# An antibody Fv against a DUF1659 domain-containing protein

The starting design was an antibody Fv whose heavy-chain loops lay across a helical face of the target, a DUF1659 domain-containing protein from unclassified Candidatus Epulonipiscium. Every structure and binding effect described here was computed, not measured.

Target sequence: MTDINCKIRIVTKYASGDSVKKTSQTISNIDRTIENPKIYEFAEKLAAFSSRDFVECFKIQEEELIKGQ

Starting design: VH: QVQLVQSGAEVKKPGASVKVSCKASGYNMGLSFTHWVRQAPGQGLEWMGEIFPQQGMTNYNEKFNTRVTMTRDTSTSTVYMELSSLRSEDTAVYYCVLHDFGANRDDNYYWGQGTTVTVSS VL: DIQLTQSPSFLSASVGDRVTITCSASTSKNSLEWYQQKPGKAPKLLIYTASKLQSGVPSRFSGSGSGTEFTLTISSLQPEDFATYYCHQDDRGRLTFGQGTKLEIK

Backbone model:
Amino acid sequence: MTDINCKIRIVTKYASGDSVKKTSQTISNIDRTIENPKIYEFAEKLAAFSSRDFVECFKIQEEELIKGQ
Amino acid sequence: QVQLVQSGAEVKKPGASVKVSCKASGYNMGLSFTHWVRQAPGQGLEWMGEIFPQQGMTNYNEKFNTRVTMTRDTSTSTVYMELSSLRSEDTAVYYCVLHDFGANRDDNYYWGQGTTVTVSS
Amino acid sequence: DIQLTQSPSFLSASVGDRVTITCSASTSKNSLEWYQQKPGKAPKLLIYTASKLQSGVPSRFSGSGSGTEFTLTISSLQPEDFATYYCHQDDRGRLTFGQGTKLEIK
């Protein structure tokens, strides 16, 4: 696979004192052909692994722009 | 094709430690979790814990929490499980088990060949 | 935590027999795996998602069930089917196995 610039951004939340805070993390070098439901399942598992409440996740695809193409 | 190759059999004395390796090939570690499962002679399968090798995060079965350490070397796609303060009841075959989200297959789990650890005085 | 209870723990049968092994889960889920294990070997996946046959597994193996009750059926036993069988569920990363069913030749 030559197109490995796909990323997953995972948004979670947690309690901090009397408020709720959000944080995110990004997993890089993802095969863009992996089905969205499988990526979503991975994101939920990783959030649970860190004891945070899953909010949402994003699949981010980057395309290299080449001069004259 | 995913392939997991574990280190060879070990014979240990009570009180010692053992460190078992599991090298994955044919696959990217970025969307995978590695579990360790053991099986004592004539017994069932017992989950020991898991590691997310991409970040080094671990989740251990509370039964083993004070004695097990899981680590990784991302440059060699290798995961390690170390069990300390060994006892005779730790005699078992130890399996690494890969849970892979990095492919579009429904069969998400791959097993290593097993490593026999024998603890005897 | 999920607990999986298999029945029976031990089964004696003859080549050609139809056998059924059950797995009861303490928590309702629609996904369950069945594994076959022969002495000295790692478990081999037979059935995933309760009823889907793994590639390369003979069609005499089938799985059914949902919720808390699941079955593995071997429609006509062959000599190579004498082994120990485990059910399995993933409980938020924890791999939970039934206690196993040892299937021996009568």

With residues numbered sequentially along each chain, heavy Phe33, Phe52 and Phe101 met around target Phe42 and together covered the helical surface from Lys38 to Phe49. Heavy Leu31 rested against target Ile8, Ile30 and Phe42. Heavy Glu50 formed a salt bridge with target Lys45, heavy Gln55 hydrogen-bonded to target Gln25, and CDR-H3 made hydrogen bonds to target Lys38 and a nearby loop.

## The helical face from target Lys38 to Phe49

In round 1, binding with heavy alanine 103 to threonine and heavy asparagine 108 to tyrosine was predicted to hold. Heavy Thr103 kept the backbone hydrogen bond to target Lys38, while heavy Tyr108 lay against that lysine instead of hydrogen-bonding to it. The asparagine's bond therefore seemed replaceable. The starting design remained the current lead.

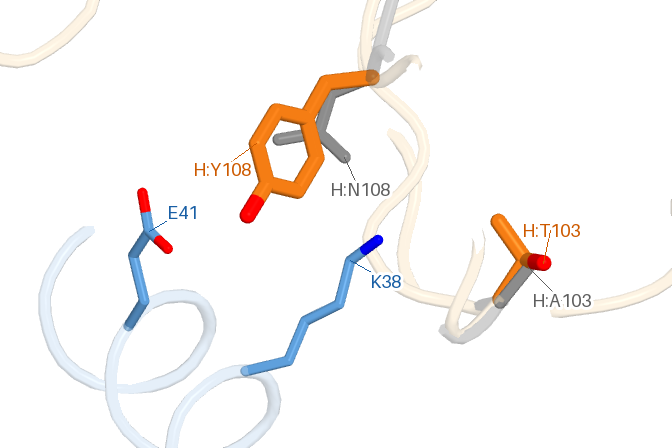
Heavy alanine 103 to threonine and asparagine 108 to tyrosine beside target Lys38 and Glu41, with old side chains gray, new ones orange and target residues blue. Each close-up shows one of several predicted models, with close polar atoms joined by dashes; the description keeps to bonds found in a majority of the models.

Against the current lead, round 2's heavy phenylalanine 33 to tyrosine and heavy asparagine 59 to lysine likely lost on predicted binding. Heavy Tyr33, in CDR-H1, traded packing against target Leu46 for a hydrogen bond to its backbone, and heavy Lys59 still met target Phe49. Either a hydroxyl or a charge could be costly on such a nonpolar patch.

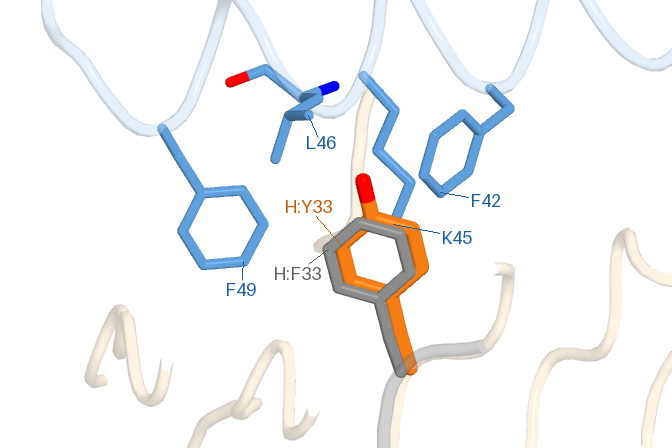
Heavy phenylalanine 33 to tyrosine among target Phe42, Lys45, Leu46 and Phe49.

With heavy phenylalanine 33 to leucine and heavy asparagine 108 to serine in round 3, the modelled Fv appeared to bind less tightly. Heavy Leu33 only grazed target Lys45, giving up the ring's broad packing, and heavy Ser108 made no hydrogen bond to target Lys38. The heavy Glu50 salt bridge and heavy Gln55 hydrogen bond also disappeared, and new contacts elsewhere apparently did not compensate.

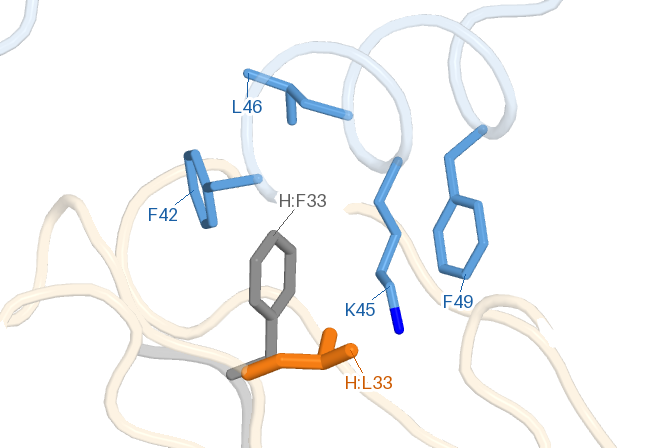
Heavy phenylalanine 33 to leucine among target Phe42, Lys45, Leu46 and Phe49.

In round 4, the interaction between the target and the variant carrying heavy phenylalanine 101 to glutamate and heavy asparagine 108 to tryptophan was predicted to suffer badly. No reliable pose emerged, so the new contacts could not be read. Replacing a ring that had lain against target Glu41 and Phe42 with an acid was a plausible cause, though the bulky tryptophan may have contributed.

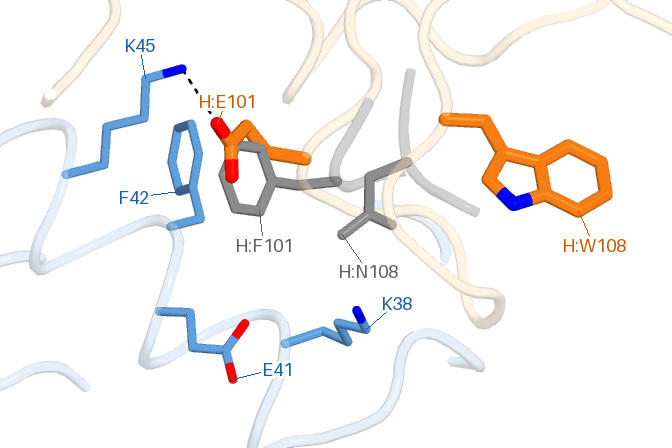
Heavy phenylalanine 101 to glutamate and asparagine 108 to tryptophan, with target Lys38, Glu41, Phe42 and Lys45.

In round 5, computed binding with heavy phenylalanine 33 to tyrosine and heavy threonine 58 to aspartate worsened. Heavy position 58 only brushed target Phe49 before and after, while heavy Tyr33 again exchanged packing on target Leu46 for a backbone hydrogen bond. The parallel with round 2 pointed to the tyrosine, whose new bond may not have repaid the cost of stripping water from its hydroxyl.

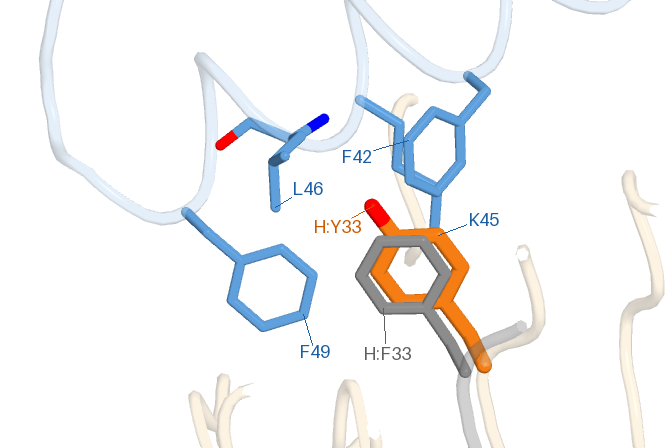
Heavy phenylalanine 33 to tyrosine beside target Phe42, Lys45, Leu46 and Phe49.

Against the current lead, round 6's heavy alanine 103 to arginine and heavy asparagine 108 to glutamine likely tied on predicted binding. Heavy Gln108 preserved an amide's hydrogen bond to target Lys38, whereas heavy Arg103 lost the backbone bond to it. That backbone bond seemed to matter little.

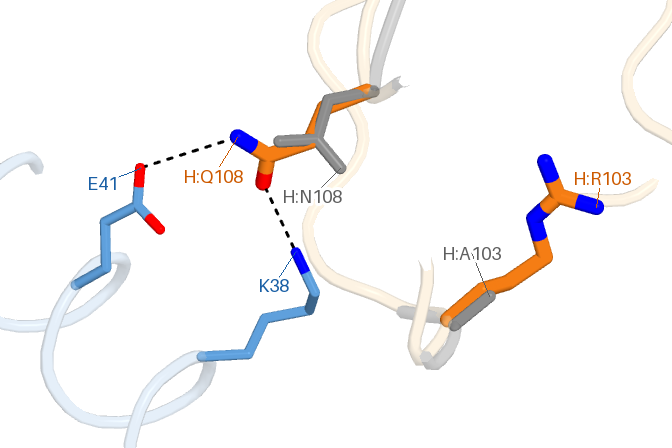
Heavy alanine 103 to arginine and asparagine 108 to glutamine near target Lys38 and Glu41.

With heavy phenylalanine 52 to leucine and heavy aspartate 100 to asparagine in round 7, the Fv was predicted to bind less tightly. In CDR-H2, heavy Leu52 kept target Leu46 but left Phe42 for Phe49, while heavy position 100 stayed marginal to target Lys38. Losing ring contact with target Phe42 probably outweighed the gains, which included a salt bridge from light Asp90 to target Lys45.

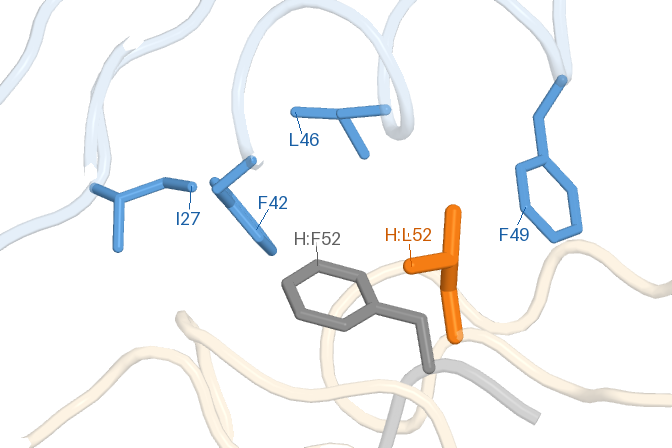
Heavy phenylalanine 52 to leucine, with target Ile27, Phe42, Leu46 and Phe49.

In round 8, the modelled interaction with the variant carrying heavy asparagine 59 to tyrosine and heavy aspartate 100 to serine was essentially unaffected. Heavy Tyr59 leaned on target Phe49 as the asparagine had, so the ring found no new partner. Heavy Ser100 lost a faint contact with target Lys38, and heavy Ala103 its backbone bond there, at no evident net cost.

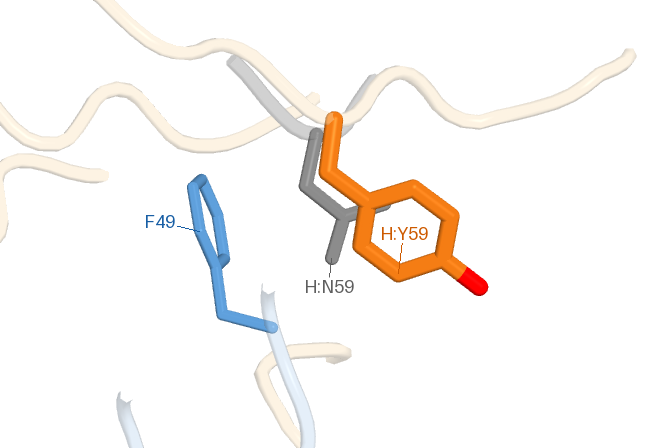
Heavy asparagine 59 to tyrosine beside target Phe49.

## CDR-H1 and the surface around target Phe42

In round 9, binding with heavy leucine 31 to valine and heavy aspartate 100 to threonine was expected to hold. Heavy Val31 kept target Ile30 and Phe42 and exchanged Ile8 for Ile34, suggesting that this hydrophobic patch accepted more than one aliphatic shape. Heavy Thr100 had no lasting contact, and target Lys38 lost its packing with heavy Phe101 and its bond to heavy Ala103.

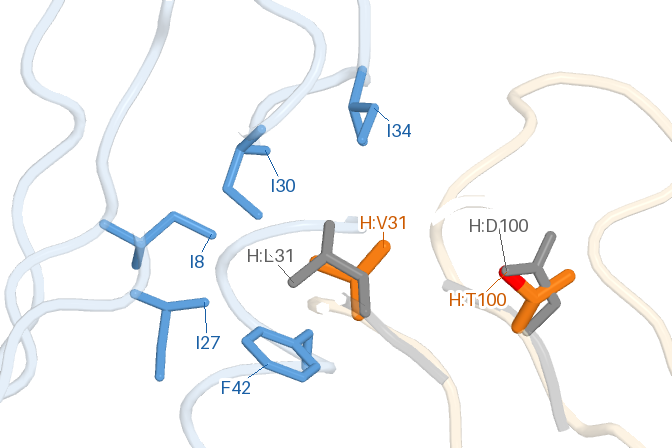
Heavy leucine 31 to valine and aspartate 100 to threonine, with target Ile8, Ile30, Ile34 and Phe42.

Against the current lead, round 10's heavy asparagine 28 to methionine and heavy asparagine 108 to tyrosine likely lost on computed binding. The asparagines had respectively grazed target Asn29 and hydrogen-bonded to target Lys38, and neither replacement held a contact. CDR-H3 also shed some packing, and heavy Asp107 came near the like-charged target Glu41. Since the tyrosine had been tolerated in round 1, the methionine or the combination seemed responsible.

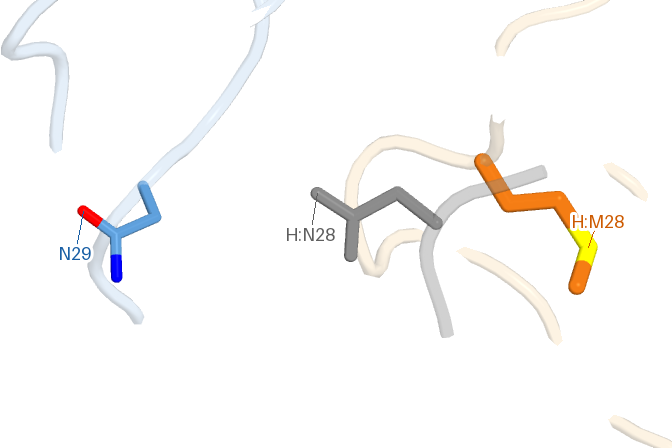
Heavy asparagine 28 to methionine near target Asn29.

With heavy phenylalanine 33 to leucine and heavy phenylalanine 101 to leucine in round 11, the modelled Fv appeared to bind about as tightly. Both leucines reached target Phe42, which heavy Leu33 had not done in round 3. Each covered less of the helix than its ring had, and the heavy Glu50 salt bridge broke. New packing by heavy Phe52 and Gln55 may have compensated, but the contacts did not fully explain the tie.

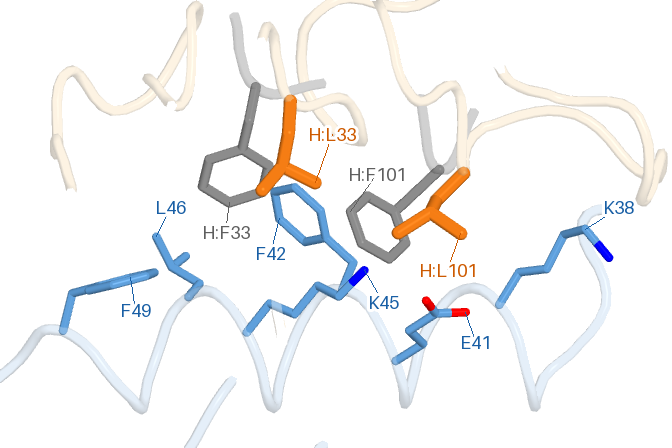
Heavy phenylalanines 33 and 101 to leucine, with target Lys38, Glu41, Phe42, Lys45, Leu46 and Phe49.

In round 12, the predicted interaction with the variant carrying heavy leucine 31 to valine and heavy phenylalanine 33 to histidine suffered severely. Heavy His33 retained only target Lys45, abandoning Phe42, Leu46 and Phe49, and heavy Val31 lost target Ile8. Valine had been tolerated in round 9, so the more polar histidine was the likelier cause.

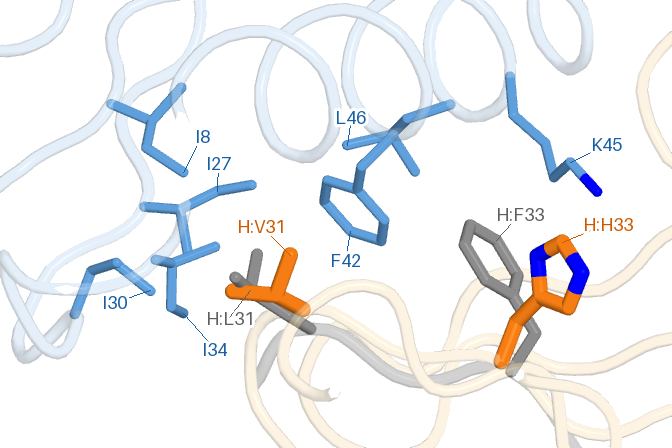
Heavy leucine 31 to valine and phenylalanine 33 to histidine, with target Ile8, Ile30, Phe42, Lys45 and Leu46.

In round 13, predicted binding with heavy glycine 30 to asparagine and heavy leucine 31 to methionine improved. Where glycine had hardly met the target, heavy Asn30 hydrogen-bonded to the backbone of target Ser28, and heavy Asn28 gained a bond to the backbone of target Asn29. Heavy Met31 kept the leucine's partners and added target Ile34 and Ile39, plausibly because its long, flexible chain could thread between them. Neither substitution was tested alone, and both were carried forward as the current lead.

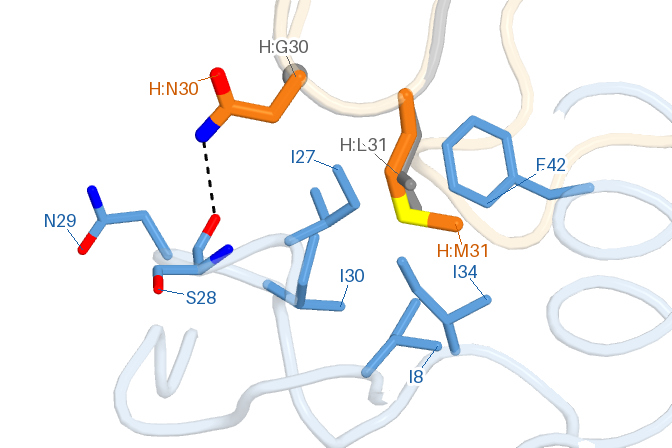
Heavy glycine 30 to asparagine and leucine 31 to methionine, with target Ile8, Ser28, Asn29, Ile30, Ile34 and Phe42.

Against this lead, round 14's heavy methionine 31 to tryptophan and heavy threonine 58 to leucine likely lost on modelled binding. Heavy Trp31 left target Ile34 and Ile39 for Ile27 and Asn29, and the hydrogen bonds from heavy Asn28, Asn30 and Gln55 vanished. Heavy position 58 still only skimmed target Phe49, so the rigid indole had probably unsettled the loop.

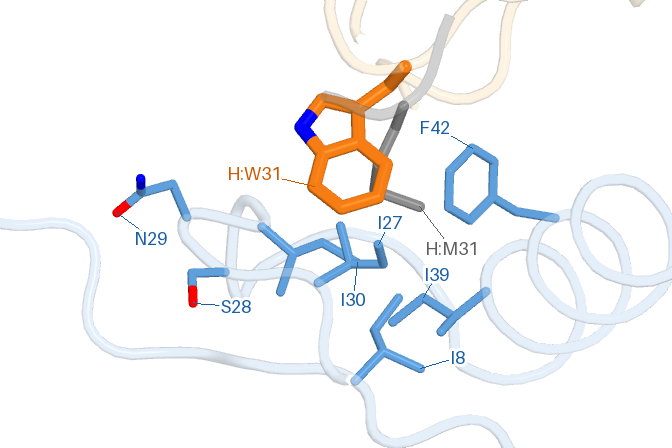
Heavy methionine 31 to tryptophan among target Ile8, Ile27, Asn29, Ile30, Ile39 and Phe42.

## CDR-H2 and its neighbours along the helix

With heavy phenylalanine 52 to tyrosine and heavy methionine 57 to leucine in round 15, the Fv was predicted to bind more tightly. Heavy Tyr52 still sat against target Phe42 and Leu46, and heavy Leu57 against target Phe49. These unchanged contacts neither explained the gain nor showed which substitution supplied it. Both joined the current lead.

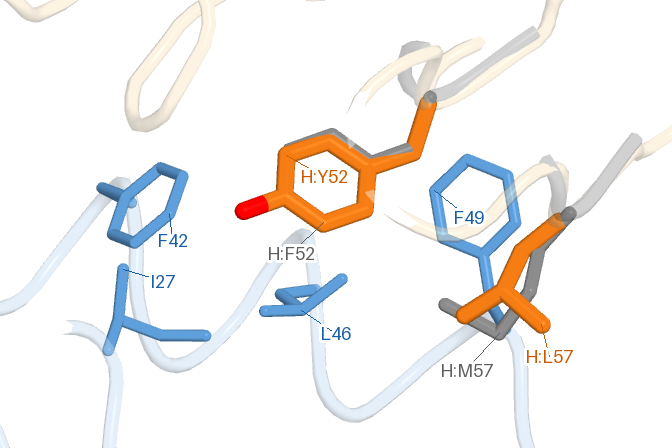
Heavy phenylalanine 52 to tyrosine and methionine 57 to leucine, with target Ile27, Phe42, Leu46 and Phe49.

In round 16, the computed interaction with the variant carrying heavy tyrosine 52 to valine and heavy histidine 99 to tyrosine suffered greatly. Heavy Val52 shifted from target Phe42 to Phe49, as leucine had in round 7, and heavy Met31 lost target Ile34. Heavy position 99 merely moved its glancing contact from target Lys45 to Lys38, leaving the missing ring at heavy position 52 as the main suspect.

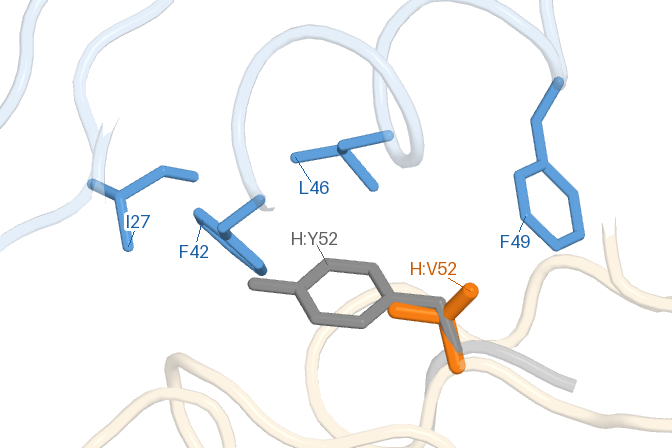
Heavy tyrosine 52 to valine, with target Ile27, Phe42, Leu46 and Phe49.

In round 17, binding with heavy glutamine 54 to tyrosine and light arginine 92 to valine was predicted to hold. Heavy position 54 had no stable contact in either form, and light Val92 came just within reach of target Ala48. Both positions seemed peripheral. Although heavy Asn30 picked up packing against target Ile27, the current lead stood.

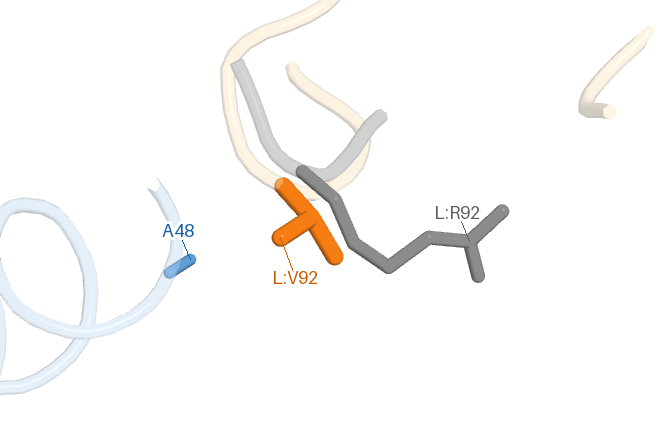
Light arginine 92 to valine near target Ala48.

Against the current lead, round 18's heavy phenylalanine 33 to glutamine and heavy phenylalanine 101 to tyrosine likely lost on predicted binding by a wide margin. Heavy Gln33 kept only a slight touch on target Lys45, and heavy Glu50 lost its salt bridge and its packing against target Phe49. Heavy Tyr101 retained most of its packing and added a hydrogen bond to target Lys45, so the glutamine probably did more harm.

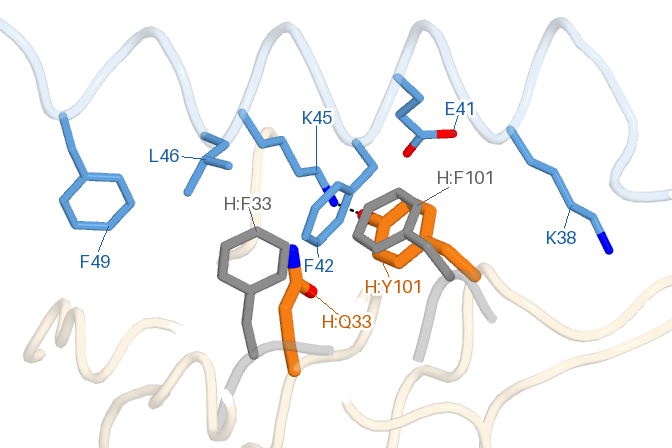
Heavy phenylalanine 33 to glutamine and phenylalanine 101 to tyrosine, with target Lys38, Glu41, Phe42, Lys45, Leu46 and Phe49.

## The whole interface

The best design came from round 15 and differed from the start by heavy Asn30, Met31, Tyr52 and Leu57. It was predicted to bind better than the starting design, with a confidently modelled interface.

Final design: VH: QVQLVQSGAEVKKPGASVKVSCKASGYNMNMSFTHWVRQAPGQGLEWMGEIYPQQGLTNYNEKFNTRVTMTRDTSTSTVYMELSSLRSEDTAVYYCVLHDFGANRDDNYYWGQGTTVTVSS VL: DIQLTQSPSFLSASVGDRVTITCSASTSKNSLEWYQQKPGKAPKLLIYTASKLQSGVPSRFSGSGSGTEFTLTISSLQPEDFATYYCHQDDRGRLTFGQGTKLEIK

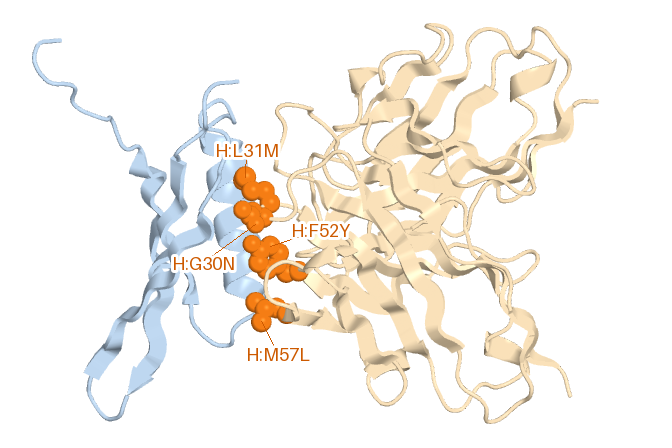
The final complex, with the target pale blue, the binder pale orange and side chains that differ from the start as orange spheres.

The predictions favored a hydrophobic core around target Phe42: phenylalanine at heavy 33, an aromatic ring at heavy 52 and a nonpolar side chain at heavy 101. Tyrosine at heavy 52 did best, paired with leucine at heavy 57 against target Phe49. Beside that core, they favored flexible methionine at heavy 31 among the target's isoleucines, paired with asparagine at heavy 30 bonding to the strand backbone. Heavy 100, 103 and 108, near target Lys38, accepted several side chains without gain.

The predictions disfavored variants with tyrosine, histidine or glutamine at heavy 33, where leucine tied only alongside leucine at heavy 101. They also disfavored variants with a smaller aliphatic residue at heavy 52, tryptophan at heavy 31, methionine at heavy 28 or glutamate at heavy 101. Because substitutions came in pairs, these assignments remain inferences, but a new hydrogen bond or salt bridge repeatedly failed to make up for lost packing in the core.